The surface covered by this binder is a patch of mixed character on the DUF4314 domain-containing protein, a bacterial target: part of one helix, several strands, and the loops that join them, with greasy, acidic and basic side chains close together. The binder is an antibody Fv, with one heavy-chain and one light-chain variable domain. Every structure described here is modelled, and every effect on binding is a computed judgement of the interface, not a laboratory result. Residues are numbered sequentially along each chain shown.

Target sequence: MNEWERLHQQAKRYQTEYPPGTRIMLLSTGRDPNPVEDQTRGTVKVVDDIGTLHCSFDNGRSLGVVPGEDSFRKLTEEELAEEQESGMTEDQGPVMGM

Starting binder sequence: VH: QVQLKQSDAELVKPGASVKISCKASGYSFTYVLIHWVKQKPEQGLDWIGYIYLEYGVTKYNEKFKDKVTLTADKSSSTASMHLNSLTSEDSAVYFCKRTHKDNWYWGQGTTLTVSS VL: DILMTQSHKFMSTSVGDRVSITCKASQDVFGFLAWYQQKPGRSPKVLIYSASFRYTGVPDRFTGSGSGTDFTLTISNVQSEDLTDYFCQQYLYLPLTFGVGTKLELK

Modelled complex:
Amino acid sequence: MNEWERLHQQAKRYQTEYPPGTRIMLLSTGRDPNPVEDQTRGTVKVVDDIGTLHCSFDNGRSLGVVPGEDSFRKLTEEELAEEQESGMTEDQGPVMGM
Amino acid sequence: QVQLKQSDAELVKPGASVKISCKASGYSFTYVLIHWVKQKPEQGLDWIGYIYLEYGVTKYNEKFKDKVTLTADKSSSTASMHLNSLTSEDSAVYFCKRTHKDNWYWGQGTTLTVSS
Amino acid sequence: DILMTQSHKFMSTSVGDRVSITCKASQDVFGFLAWYQQKPGRSPKVLIYSASFRYTGVPDRFTGSGSGTDFTLTISNVQSEDLTDYFCQQYLYLPLTFGVGTKLELK
Repeated sequence: MNEWERLHQQAKRYQTEYPPGTRIMLLSTGRDPNPVEDQTRGTVKVVDDIGTLHCSFDNGRSLGVVPGEDSFRKLTEEELAEEQESGMTEDQGPVMGM
Repeated sequence: QVQLKQSDAELVKPGASVKISCKASGYSFTYVLIHWVKQKPEQGLDWIGYIYLEYGVTKYNEKFKDKVTLTADKSSSTASMHLNSLTSEDSAVYFCKRTHKDNWYWGQGTTLTVSS
Repeated sequence: DILMTQSHKFMSTSVGDRVSITCKASQDVFGFLAWYQQKPGRSPKVLIYSASFRYTGVPDRFTGSGSGTDFTLTISNVQSEDLTDYFCQQYLYLPLTFGVGTKLELK
């Protein structure tokens, strides 16, 4: 398997592991002159063909997370439950007509 | 500190091929993309594609995939764009842009003139 | 392809004024939006990334705002060197796409 095929397969695996809407916590941004603060939560919007996770972070920053360079994890089930309990849903459509 | 130097302006005849280069100097990171962008006079910018400098992985805008081939030489930190079968529609300024996350640097541009 | 629309190709202003340049994406780009300044014969200079974050070295009179599909670059206290071209760009989905630009001119 050549380098292109290996990178492509890795990116496809990440696309499966981190579908759009996946909640993550950024643990560190590695070498970044304008880092997102550690422990900032974000939402994966897309994983690209080279495996970068393009995320919208809760502090308003939009940043590509590089798995080989940055540290991050998915939110735990407890953390996800806390977000639902706190009403941290991003989109509540109009309730009229429900 | 990071600088991108593009090759000199080119004047070429229709039907020819040309290679435009983009050399990075200064500090470099892994996971660097080199993007290529076309700008015709008084027009917006067209994204041509990128190359992942480390591994030579490319992605092309569909409208350029039959016109352009992107290559990289990791040892010299040089990305190159080859344009084939030139016509007057290829006359433009071409920019390279180096990206690593939100660290962005533009080359100075290379003017290509295709004229009989 | 995501269409980036800048509704005004030209805008007139005076030195010292406040001007807002708009950009609309044909679908949500989730804050992956940049603003560029370009002077004639020069390469683009990035002003704003992540929709609202100033790039290093950009004066604080340049402010990016907006979310979803609607974005605004605001220039407060316009200076004579600001009378040039401004482009928006989305950088989330391929192909990357740019607005056609807004030229800021002296009134």

On the target, the covered helix presents E3, W4 and L7. The strands contribute K45, V46, H54, C55, S56 and the run from G60 to V65, and the loops add T29, R31, D32, P33, N34, D49, I50, N59, V66, E69 and D70. In the starting model, heavy-chain Y52, Y55 and V57 cover the helix, while heavy-chain K59 forms a salt bridge with target D49. Heavy-chain Y31 lies against target V66, G68 and E69. In CDR-H3, heavy-chain K101 pairs with the acidic E69 and D70 of the target, and heavy-chain D102 pairs with its basic R61. Light-chain F30, F32 and L92 cover the strand surface around target K45, V46 and H54, and light-chain Y49, S50 and F53 gather around target R61.

The first mutant carries the heavy-chain substitution L33F, in CDR-H1. It is predicted to be strongly beneficial, and it becomes the current lead. Leucine at this position only grazes target I50, whereas phenylalanine packs against it. The likely reason is that a larger, aromatic side chain buries more of this nonpolar residue. Light-chain S50 also gains packing on target S62, while heavy-chain F29 loses its contact with target R31 and heavy-chain K101 loses a hydrogen bond to the backbone of target T29.

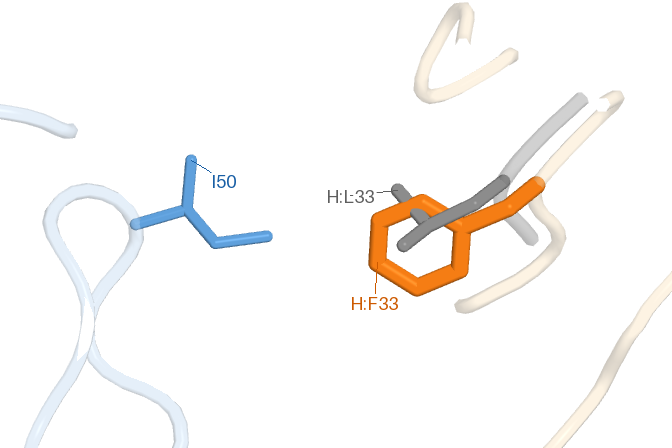
Close-up of heavy-chain L33F beside target I50, with the old side chain in gray, the new one in orange and the target residue in blue. Throughout, dashed lines are the polar contacts of just the one model drawn; the discussion ignores those that don't recur across predictions.

Heavy-chain F29, also in CDR-H1, is exchanged for tyrosine in the mutant F29Y. The substitution is predicted to be severely harmful, and the current lead stays in place. In that lead, F29 has no steady contact with the target, and the model of the mutant is too uncertain for any new contact to be read. Tyrosine adds a polar hydroxyl group to the same aromatic ring, but the contacts do not explain why this should cost so much.

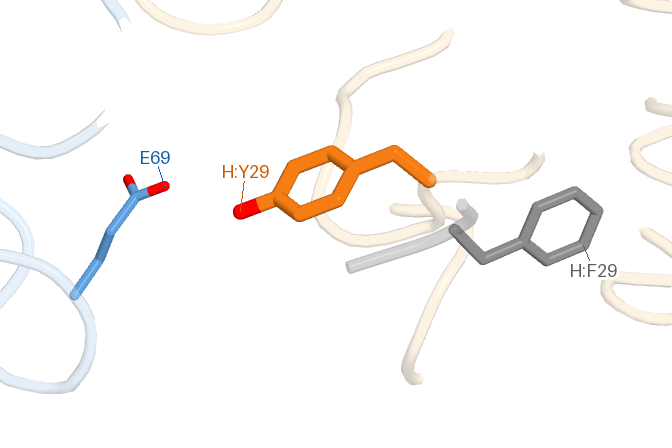
Close-up of heavy-chain F29Y laid onto the pose of the earlier design, with target E69 drawn.

Another mutant combines four light-chain substitutions: F30W in CDR-L1, Y49W in the framework, S50T in CDR-L2 and L92M in CDR-L3. Predicted binding is greatly reduced, so the set is not kept. In the current lead, F30 packs on target K45 and its backbone hydrogen-bonds to target S56 and S62; Y49 packs on R61 and hydrogen-bonds to N34; S50 contacts R61 and S62; and L92 packs on V46 and H54. The mutant has no reliable modelled arrangement to compare with this. Changing size at four contacting positions at once may disturb a closely fitted surface, but no single substitution can be blamed.

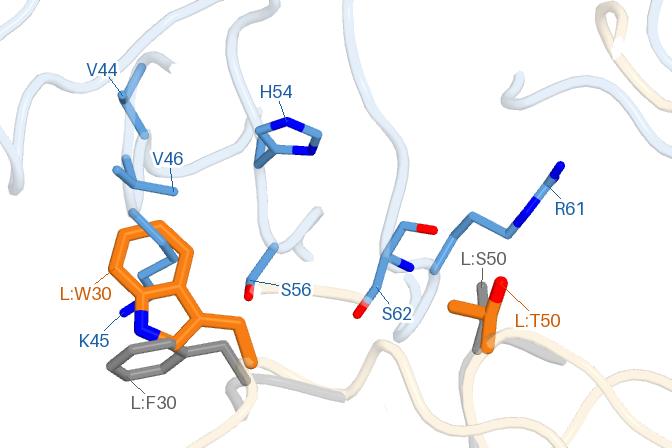
Close-up of light-chain F30W and S50T laid onto the pose of the earlier design, with target V44, K45, V46, H54, S56, R61 and S62 drawn.

Heavy-chain Y50, at the start of CDR-H2, becomes leucine in the mutant Y50L. The modelled interface deteriorates sharply, and the current lead is unchanged. Y50 touches target I50 only lightly, and the position of L50 in the mutant cannot be modelled with assurance. Leucine removes both the ring and the hydroxyl group, so the tyrosine may matter more for supporting its neighbours than for touching the target, although the contacts alone do not show this.

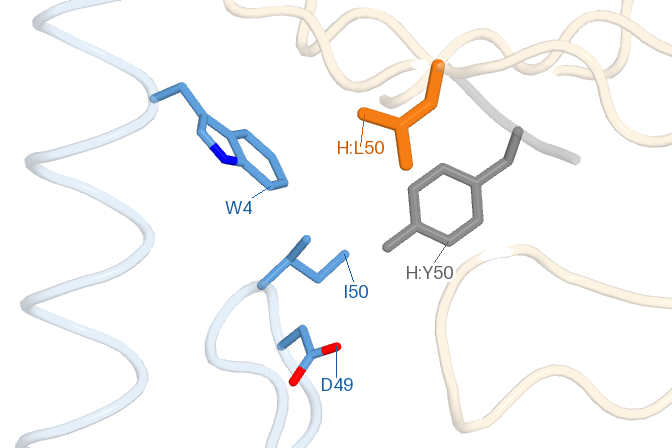
Close-up of heavy-chain Y50L, with target W4, D49 and I50 drawn.

Two substitutions in each chain make up the following mutant: heavy-chain F29Y in CDR-H1 and E54I in CDR-H2, with light-chain G31N in CDR-L1 and S52A in CDR-L2. Together they are predicted to be highly deleterious, and none is carried forward. Before the change, only light-chain G31 among the four has a steady contact, a hydrogen bond from its backbone to target S62. Afterwards the model gives no trustworthy contacts at all. F29Y is already harmful alone in this same lead, so it could account for the result, and the other three substitutions cannot be judged from it.

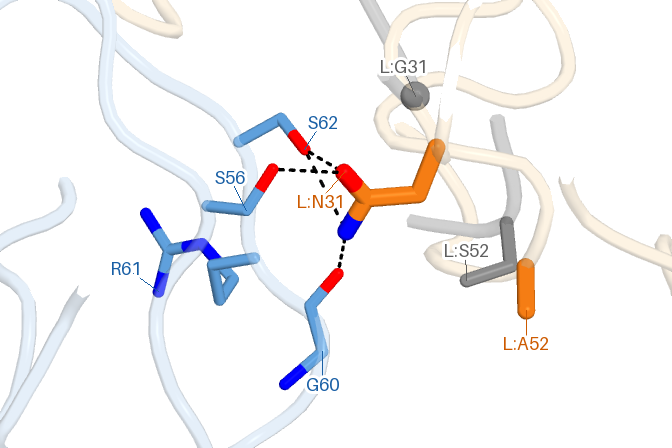
Close-up of light-chain G31N and S52A, with target S56, G60, R61 and S62 drawn.

The next mutant pairs heavy-chain V57A, in CDR-H2, with light-chain F53L, in CDR-L2. Predicted affinity decreases markedly, and the current lead is retained. A57 still packs on target W4, as V57 does. L53 keeps its contact with target R61 but loses the one with G60. Nearby, light-chain Y49 and S50 lose packing on R61, and S50 also loses packing on S62, while heavy-chain K101 gains a contact with V66. Both new side chains are smaller than the old ones, which may leave the surface less well filled, but the two effects are not separated here.

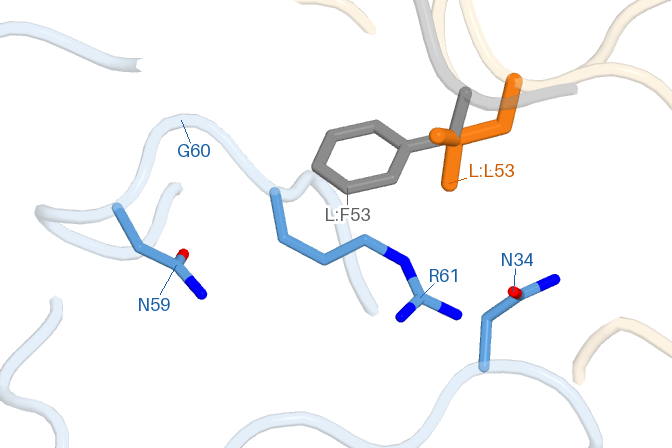
Close-up of light-chain F53L, with target N34, N59, G60 and R61 drawn.

Two neighbours in CDR-H3 change together in the mutant with heavy-chain K101R and D102S. Predicted binding is essentially unchanged, so the current lead keeps its original pair. R101 holds the salt bridge with target D70 but gives up the one with E69, packing on D32 instead. S102 loses the salt bridge that D102 makes with target R61 and gains a hydrogen bond to target D32, a residue whose negative charge sits close to that of D102. Heavy-chain H100 also loses its packing on E69. These gains and losses plausibly offset each other.

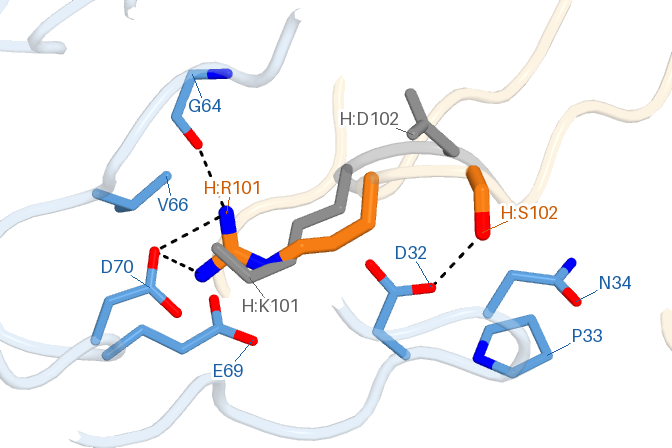
Close-up of heavy-chain K101R and D102S, with target D32, P33, N34, G64, V66, E69 and D70 drawn.

In CDR-H1, heavy-chain Y31 is replaced by arginine in the mutant Y31R. This is predicted to be strongly deleterious, and Y31 remains. The tyrosine packs on target V66 and E69 and hydrogen-bonds to the backbone of G68; the arginine forms a salt bridge with E69 but makes neither of the other contacts. Two neighbouring contacts also disappear, heavy-chain Y52 on target L7 and H100 on E69. The new charge pair probably does not repay the loss of aromatic packing on the nonpolar V66.

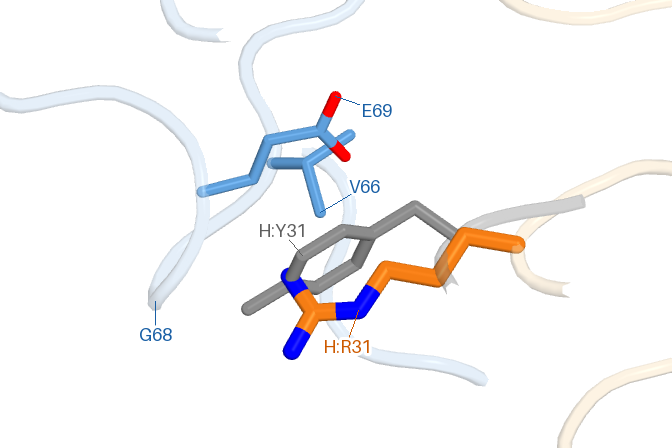
Close-up of heavy-chain Y31R, with target V66, G68 and E69 drawn.

A further mutant joins heavy-chain V57T in CDR-H2, heavy-chain K101L and N103F in CDR-H3, and light-chain F53Q in CDR-L2. The combination is predicted to be very harmful, and the current lead stands. In that lead, V57 packs on target W4, K101 pairs with the acidic E69 and D70, N103 packs on P33, and F53 packs on G60 and R61. The mutant yields no dependable contacts at any of the four positions. Leucine cannot replace the positive charge of K101, a likely contributor, but the other three changes may matter as much.

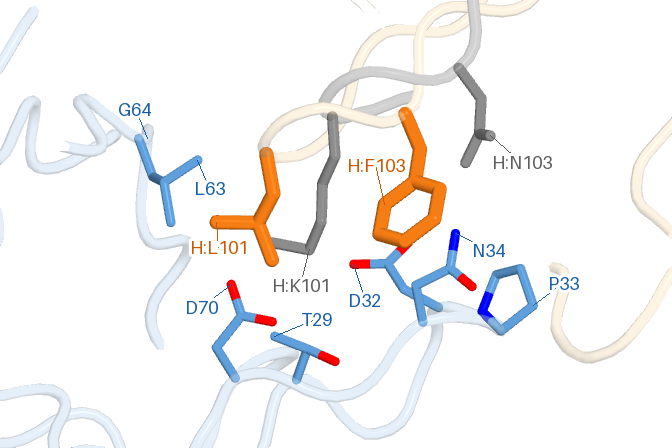
Close-up of heavy-chain K101L and N103F, with target T29, D32, P33, N34, L63, G64 and D70 drawn.

Heavy-chain Y52L and G56L, both in CDR-H2, are introduced together. Predicted binding is improved, and the pair is carried into the current lead. This is not evident from the altered residues themselves: Y52 packs on target L7 and I50, L52 only skims them, and neither G56 nor L56 has a steady contact with the target. Elsewhere, heavy-chain F29 regains its packing on target R31 and heavy-chain T30 hydrogen-bonds to E69, while H100 loses its contacts with E69 and K101 its salt bridge there. The contacts do not account for the gain, and the two leucines cannot be ranked against each other.

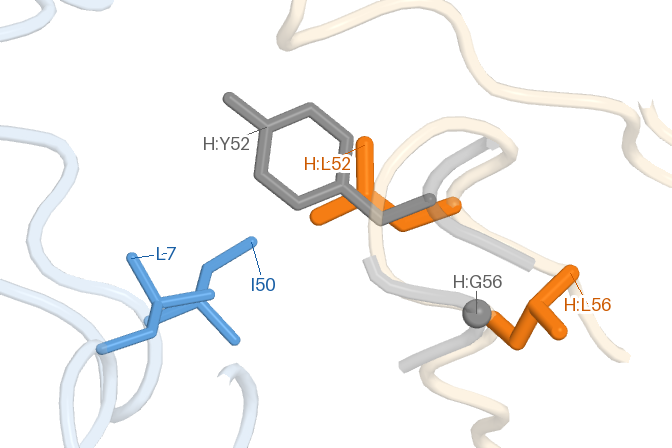
Close-up of heavy-chain Y52L and G56L, with target L7 and I50 drawn.

The next four substitutions are heavy-chain F29Y in CDR-H1 and W104Q in CDR-H3, with light-chain G31N in CDR-L1 and L94P in CDR-L3. Together they are predicted to be beneficial, and all four enter the current lead. The clearest local change is at light-chain N31. Its backbone keeps the hydrogen bond to target S62, and its side chain adds hydrogen bonds to S56 and to the backbones of G60 and R61, as well as packing on S62. A polar side chain plausibly suits this polar stretch better than glycine, which has none to offer. Heavy-chain Y29 packs on target R31 just as F29 does, and positions 104 and 94 have no steady contact before or after. Light-chain F30 loses its backbone hydrogen bonds and heavy-chain T30 its bond to E69, while heavy-chain H100, K101 and N103 gain contacts with R31, T29 and D32 respectively. No single substitution can claim the gain. F29Y, harmful alone in an earlier lead, is at least tolerated in this company.

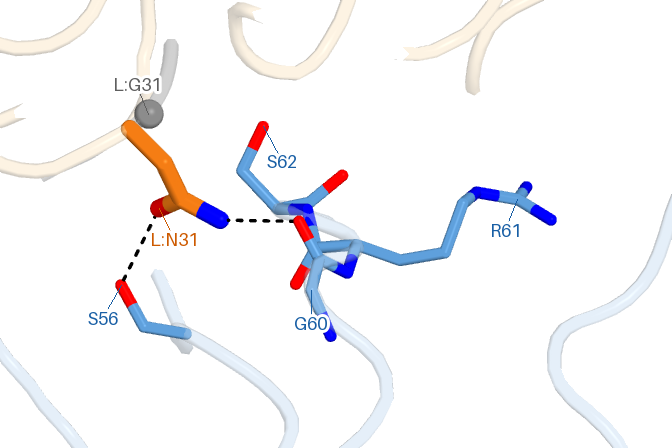
Close-up of light-chain G31N, with target S56, G60, R61 and S62 drawn.

Light-chain F32, in CDR-L1, becomes glutamate in the mutant F32E. Predicted affinity decreases greatly, and F32 is kept. The phenylalanine packs on target K45, H54, C55 and S62. The glutamate gains a salt bridge with K45 and a hydrogen bond to H54 but retains packing only on H54. Heavy-chain K101 also loses its contact with T29, and light-chain N31 loses two of its hydrogen bonds, to S56 and to the backbone of R61. The new polar contacts probably fail to replace the broad cover given by the aromatic ring.

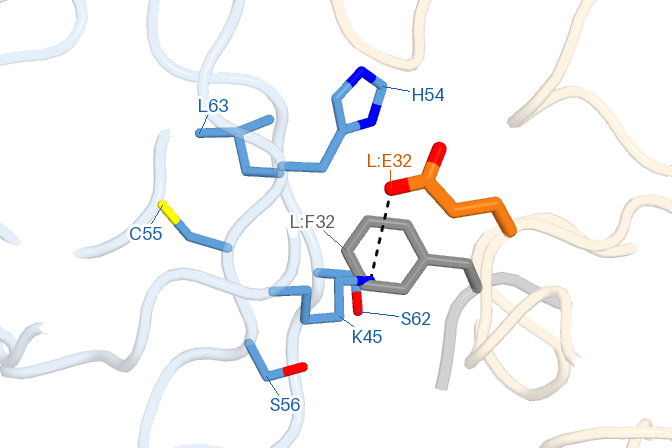
Close-up of light-chain F32E, with target K45, H54, C55, S56, S62 and L63 drawn.

One CDR-H1 and one CDR-L1 residue change in the mutant with heavy-chain Y31M and light-chain F32L. The modelled interface deteriorates severely, and neither substitution is adopted. In the current lead, Y31 packs on target V66 and E69, while F32 covers K45, H54, C55 and S62; the mutant offers no reliable contacts in their place. Both substitutions keep a nonpolar side chain but remove an aromatic ring, so greasiness alone may not be enough, though the two losses are not separated.

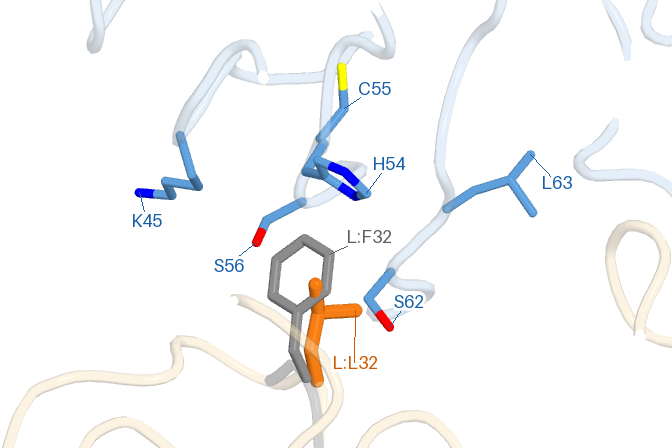
Close-up of light-chain F32L laid onto the pose of the earlier design, with target K45, H54, C55, S56, S62 and L63 drawn.

Light-chain F53L, in CDR-L2, is now examined on its own. It is predicted to be harmful, and F53 stays. L53 still packs on target R61 but no longer on G60, as in the earlier pairing with V57A. The modelled pose also shifts: heavy-chain H100 moves its packing from R31 to D32, heavy-chain N103 loses its hydrogen bond to D32, and light-chain N31 loses one to the backbone of R61. Leucine, smaller and without a ring, probably covers this corner of the target less fully.

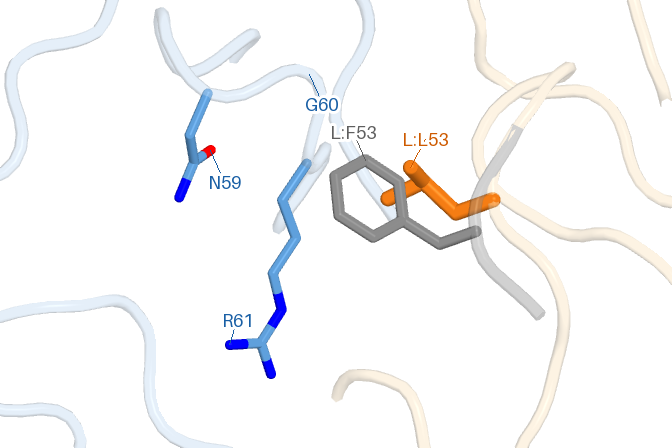
Close-up of light-chain F53L as a single substitution, with target N59, G60 and R61 drawn.

The mutant F30E places a glutamate in light-chain CDR-L1. Predicted binding is reduced, and the current lead is not replaced. F30 packs on target K45; E30 does so too and adds a salt bridge to it. Against that, light-chain F32 loses its packing on K45, light-chain L92 its packing on V46, and heavy-chain K101 its contact with T29. The extra charge pair seems not to compensate for weaker nonpolar cover nearby.

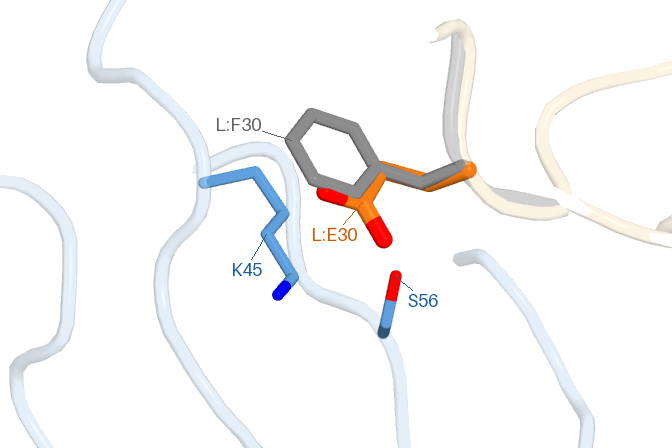
Close-up of light-chain F30E, with target K45 and S56 drawn.

In CDR-H3, heavy-chain D102 is exchanged for tyrosine in the mutant D102Y. This is predicted to be strongly harmful, and D102 is retained. The aspartate's salt bridge with target R61 disappears, yet the tyrosine makes many contacts of its own: it packs on V36, R61, S62 and L63 and hydrogen-bonds to R61 and to the backbone of S62. Meanwhile, heavy-chain H100, K101 and N103 lose their contacts with R31, T29 and D32. The larger side chain may displace its neighbours in the loop, so that more contact at one position does not mean a better interface.

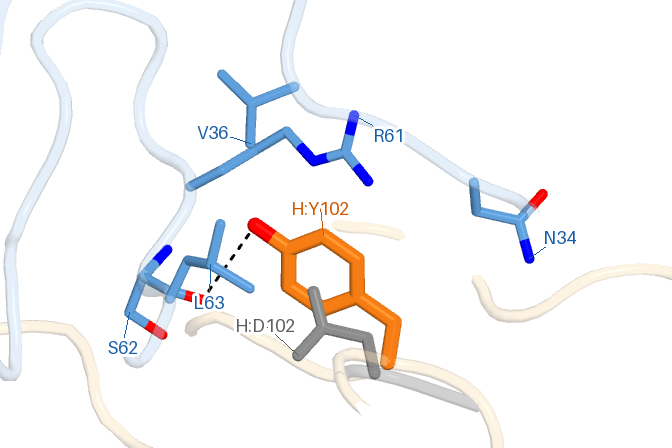
Close-up of heavy-chain D102Y, with target N34, V36, R61, S62 and L63 drawn.

Heavy-chain K59, in CDR-H2, becomes arginine in the mutant K59R. The substitution is predicted to be neutral, and the current lead keeps its lysine. Both side chains form a salt bridge with target D49, and the only recorded loss is the packing of heavy-chain H100 on R31. Since lysine and arginine carry the same positive charge, the simplest reading is that the charge matters more here than the exact side chain.

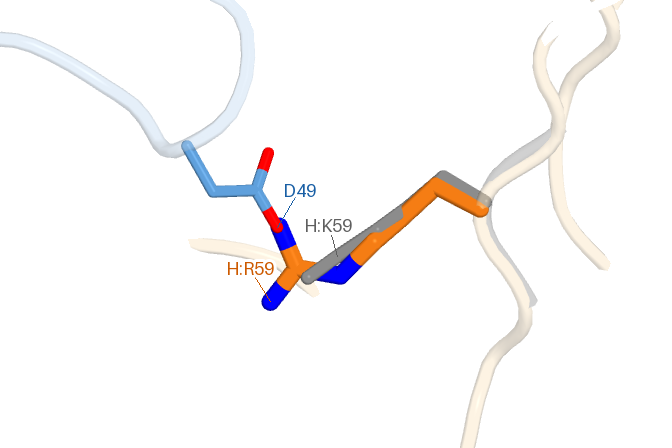
Close-up of heavy-chain K59R beside target D49.

Heavy-chain Y50W, in CDR-H2, is combined with D102A, in CDR-H3. The pair is predicted to be deleterious, and neither substitution is kept. W50 packs on target I50, where Y50 makes only light contact, but A102 merely brushes R61 and cannot form the salt bridge of D102. Light-chain F53 gains packing on N59, while light-chain Y49 loses its hydrogen bond to N34. The missing charge pair is a plausible contributor, but the result belongs to both substitutions together.

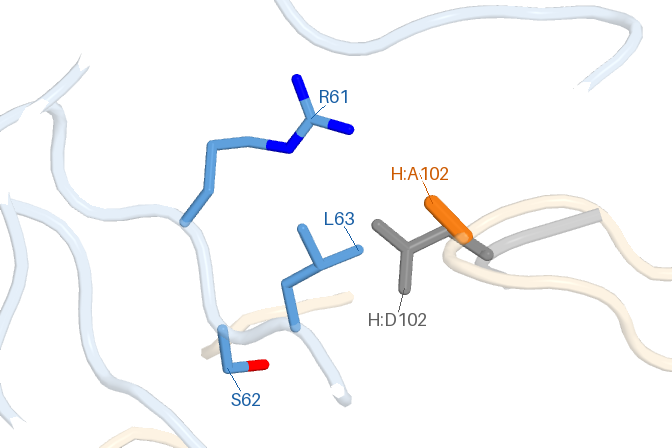
Close-up of heavy-chain D102A, with target R61, S62 and L63 drawn.

The best design overall is therefore the one with heavy-chain F29Y, L33F, Y52L, G56L and W104Q and light-chain G31N and L94P. Its predicted binding is far better than that of the starting binder, and its interface is modelled with confidence.

Final binder sequence: VH: QVQLKQSDAELVKPGASVKISCKASGYSYTYVFIHWVKQKPEQGLDWIGYILLEYLVTKYNEKFKDKVTLTADKSSSTASMHLNSLTSEDSAVYFCKRTHKDNQYWGQGTTLTVSS VL: DILMTQSHKFMSTSVGDRVSITCKASQDVFNFLAWYQQKPGRSPKVLIYSASFRYTGVPDRFTGSGSGTDFTLTISNVQSEDLTDYFCQQYLYPPLTFGVGTKLELK

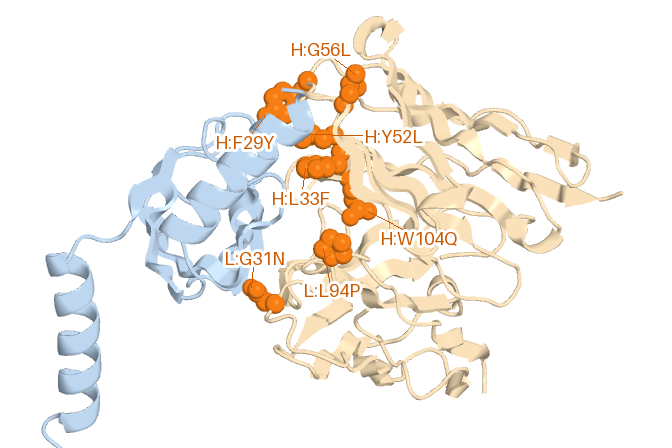
The whole final complex, with the target in pale blue, the binder in pale orange and the side chains that differ from the start shown as orange spheres.

Taken together, the predictions favor a binder that meets this target with aromatic side chains at a few fixed points and opposite charges between them. At heavy-chain position 33, phenylalanine against target I50 has the clearest support, because it is tested alone. Heavy-chain position 31 favors tyrosine over V66 and E69; arginine is harmful there even with a salt bridge. Light-chain positions 30, 32 and 53 favor phenylalanine around K45, H54, C55, G60 and R61. Glutamate at 30 or 32 finds K45 but still costs predicted binding, and leucine at 53 gives up part of the cover.

For charge, the predictions favor a basic residue at heavy-chain 59, facing D49, where lysine and arginine serve equally. A basic residue also suits heavy-chain 101, near D70, though its replacements are tried only alongside other changes. Aspartate at heavy-chain 102 suits R61, but its salt bridge is not strictly required, since serine is tolerated together with K101R. Tyrosine there is best avoided.

Light-chain position 31 appears to welcome asparagine beside the polar edge formed by S56, G60, R61 and S62, although its benefit is never isolated. Heavy-chain Y50 is better left alone than changed to leucine, despite its slight contact with the target. The value of leucine at heavy-chain 52 and 56, and of the changes at heavy-chain 29 and 104 and light-chain 94, rests on combinations and remains unexplained. The broader lesson is to judge a substitution by what its neighbours keep as well as by what it gains, since several mutants here add a contact and still fare worse in the predictions.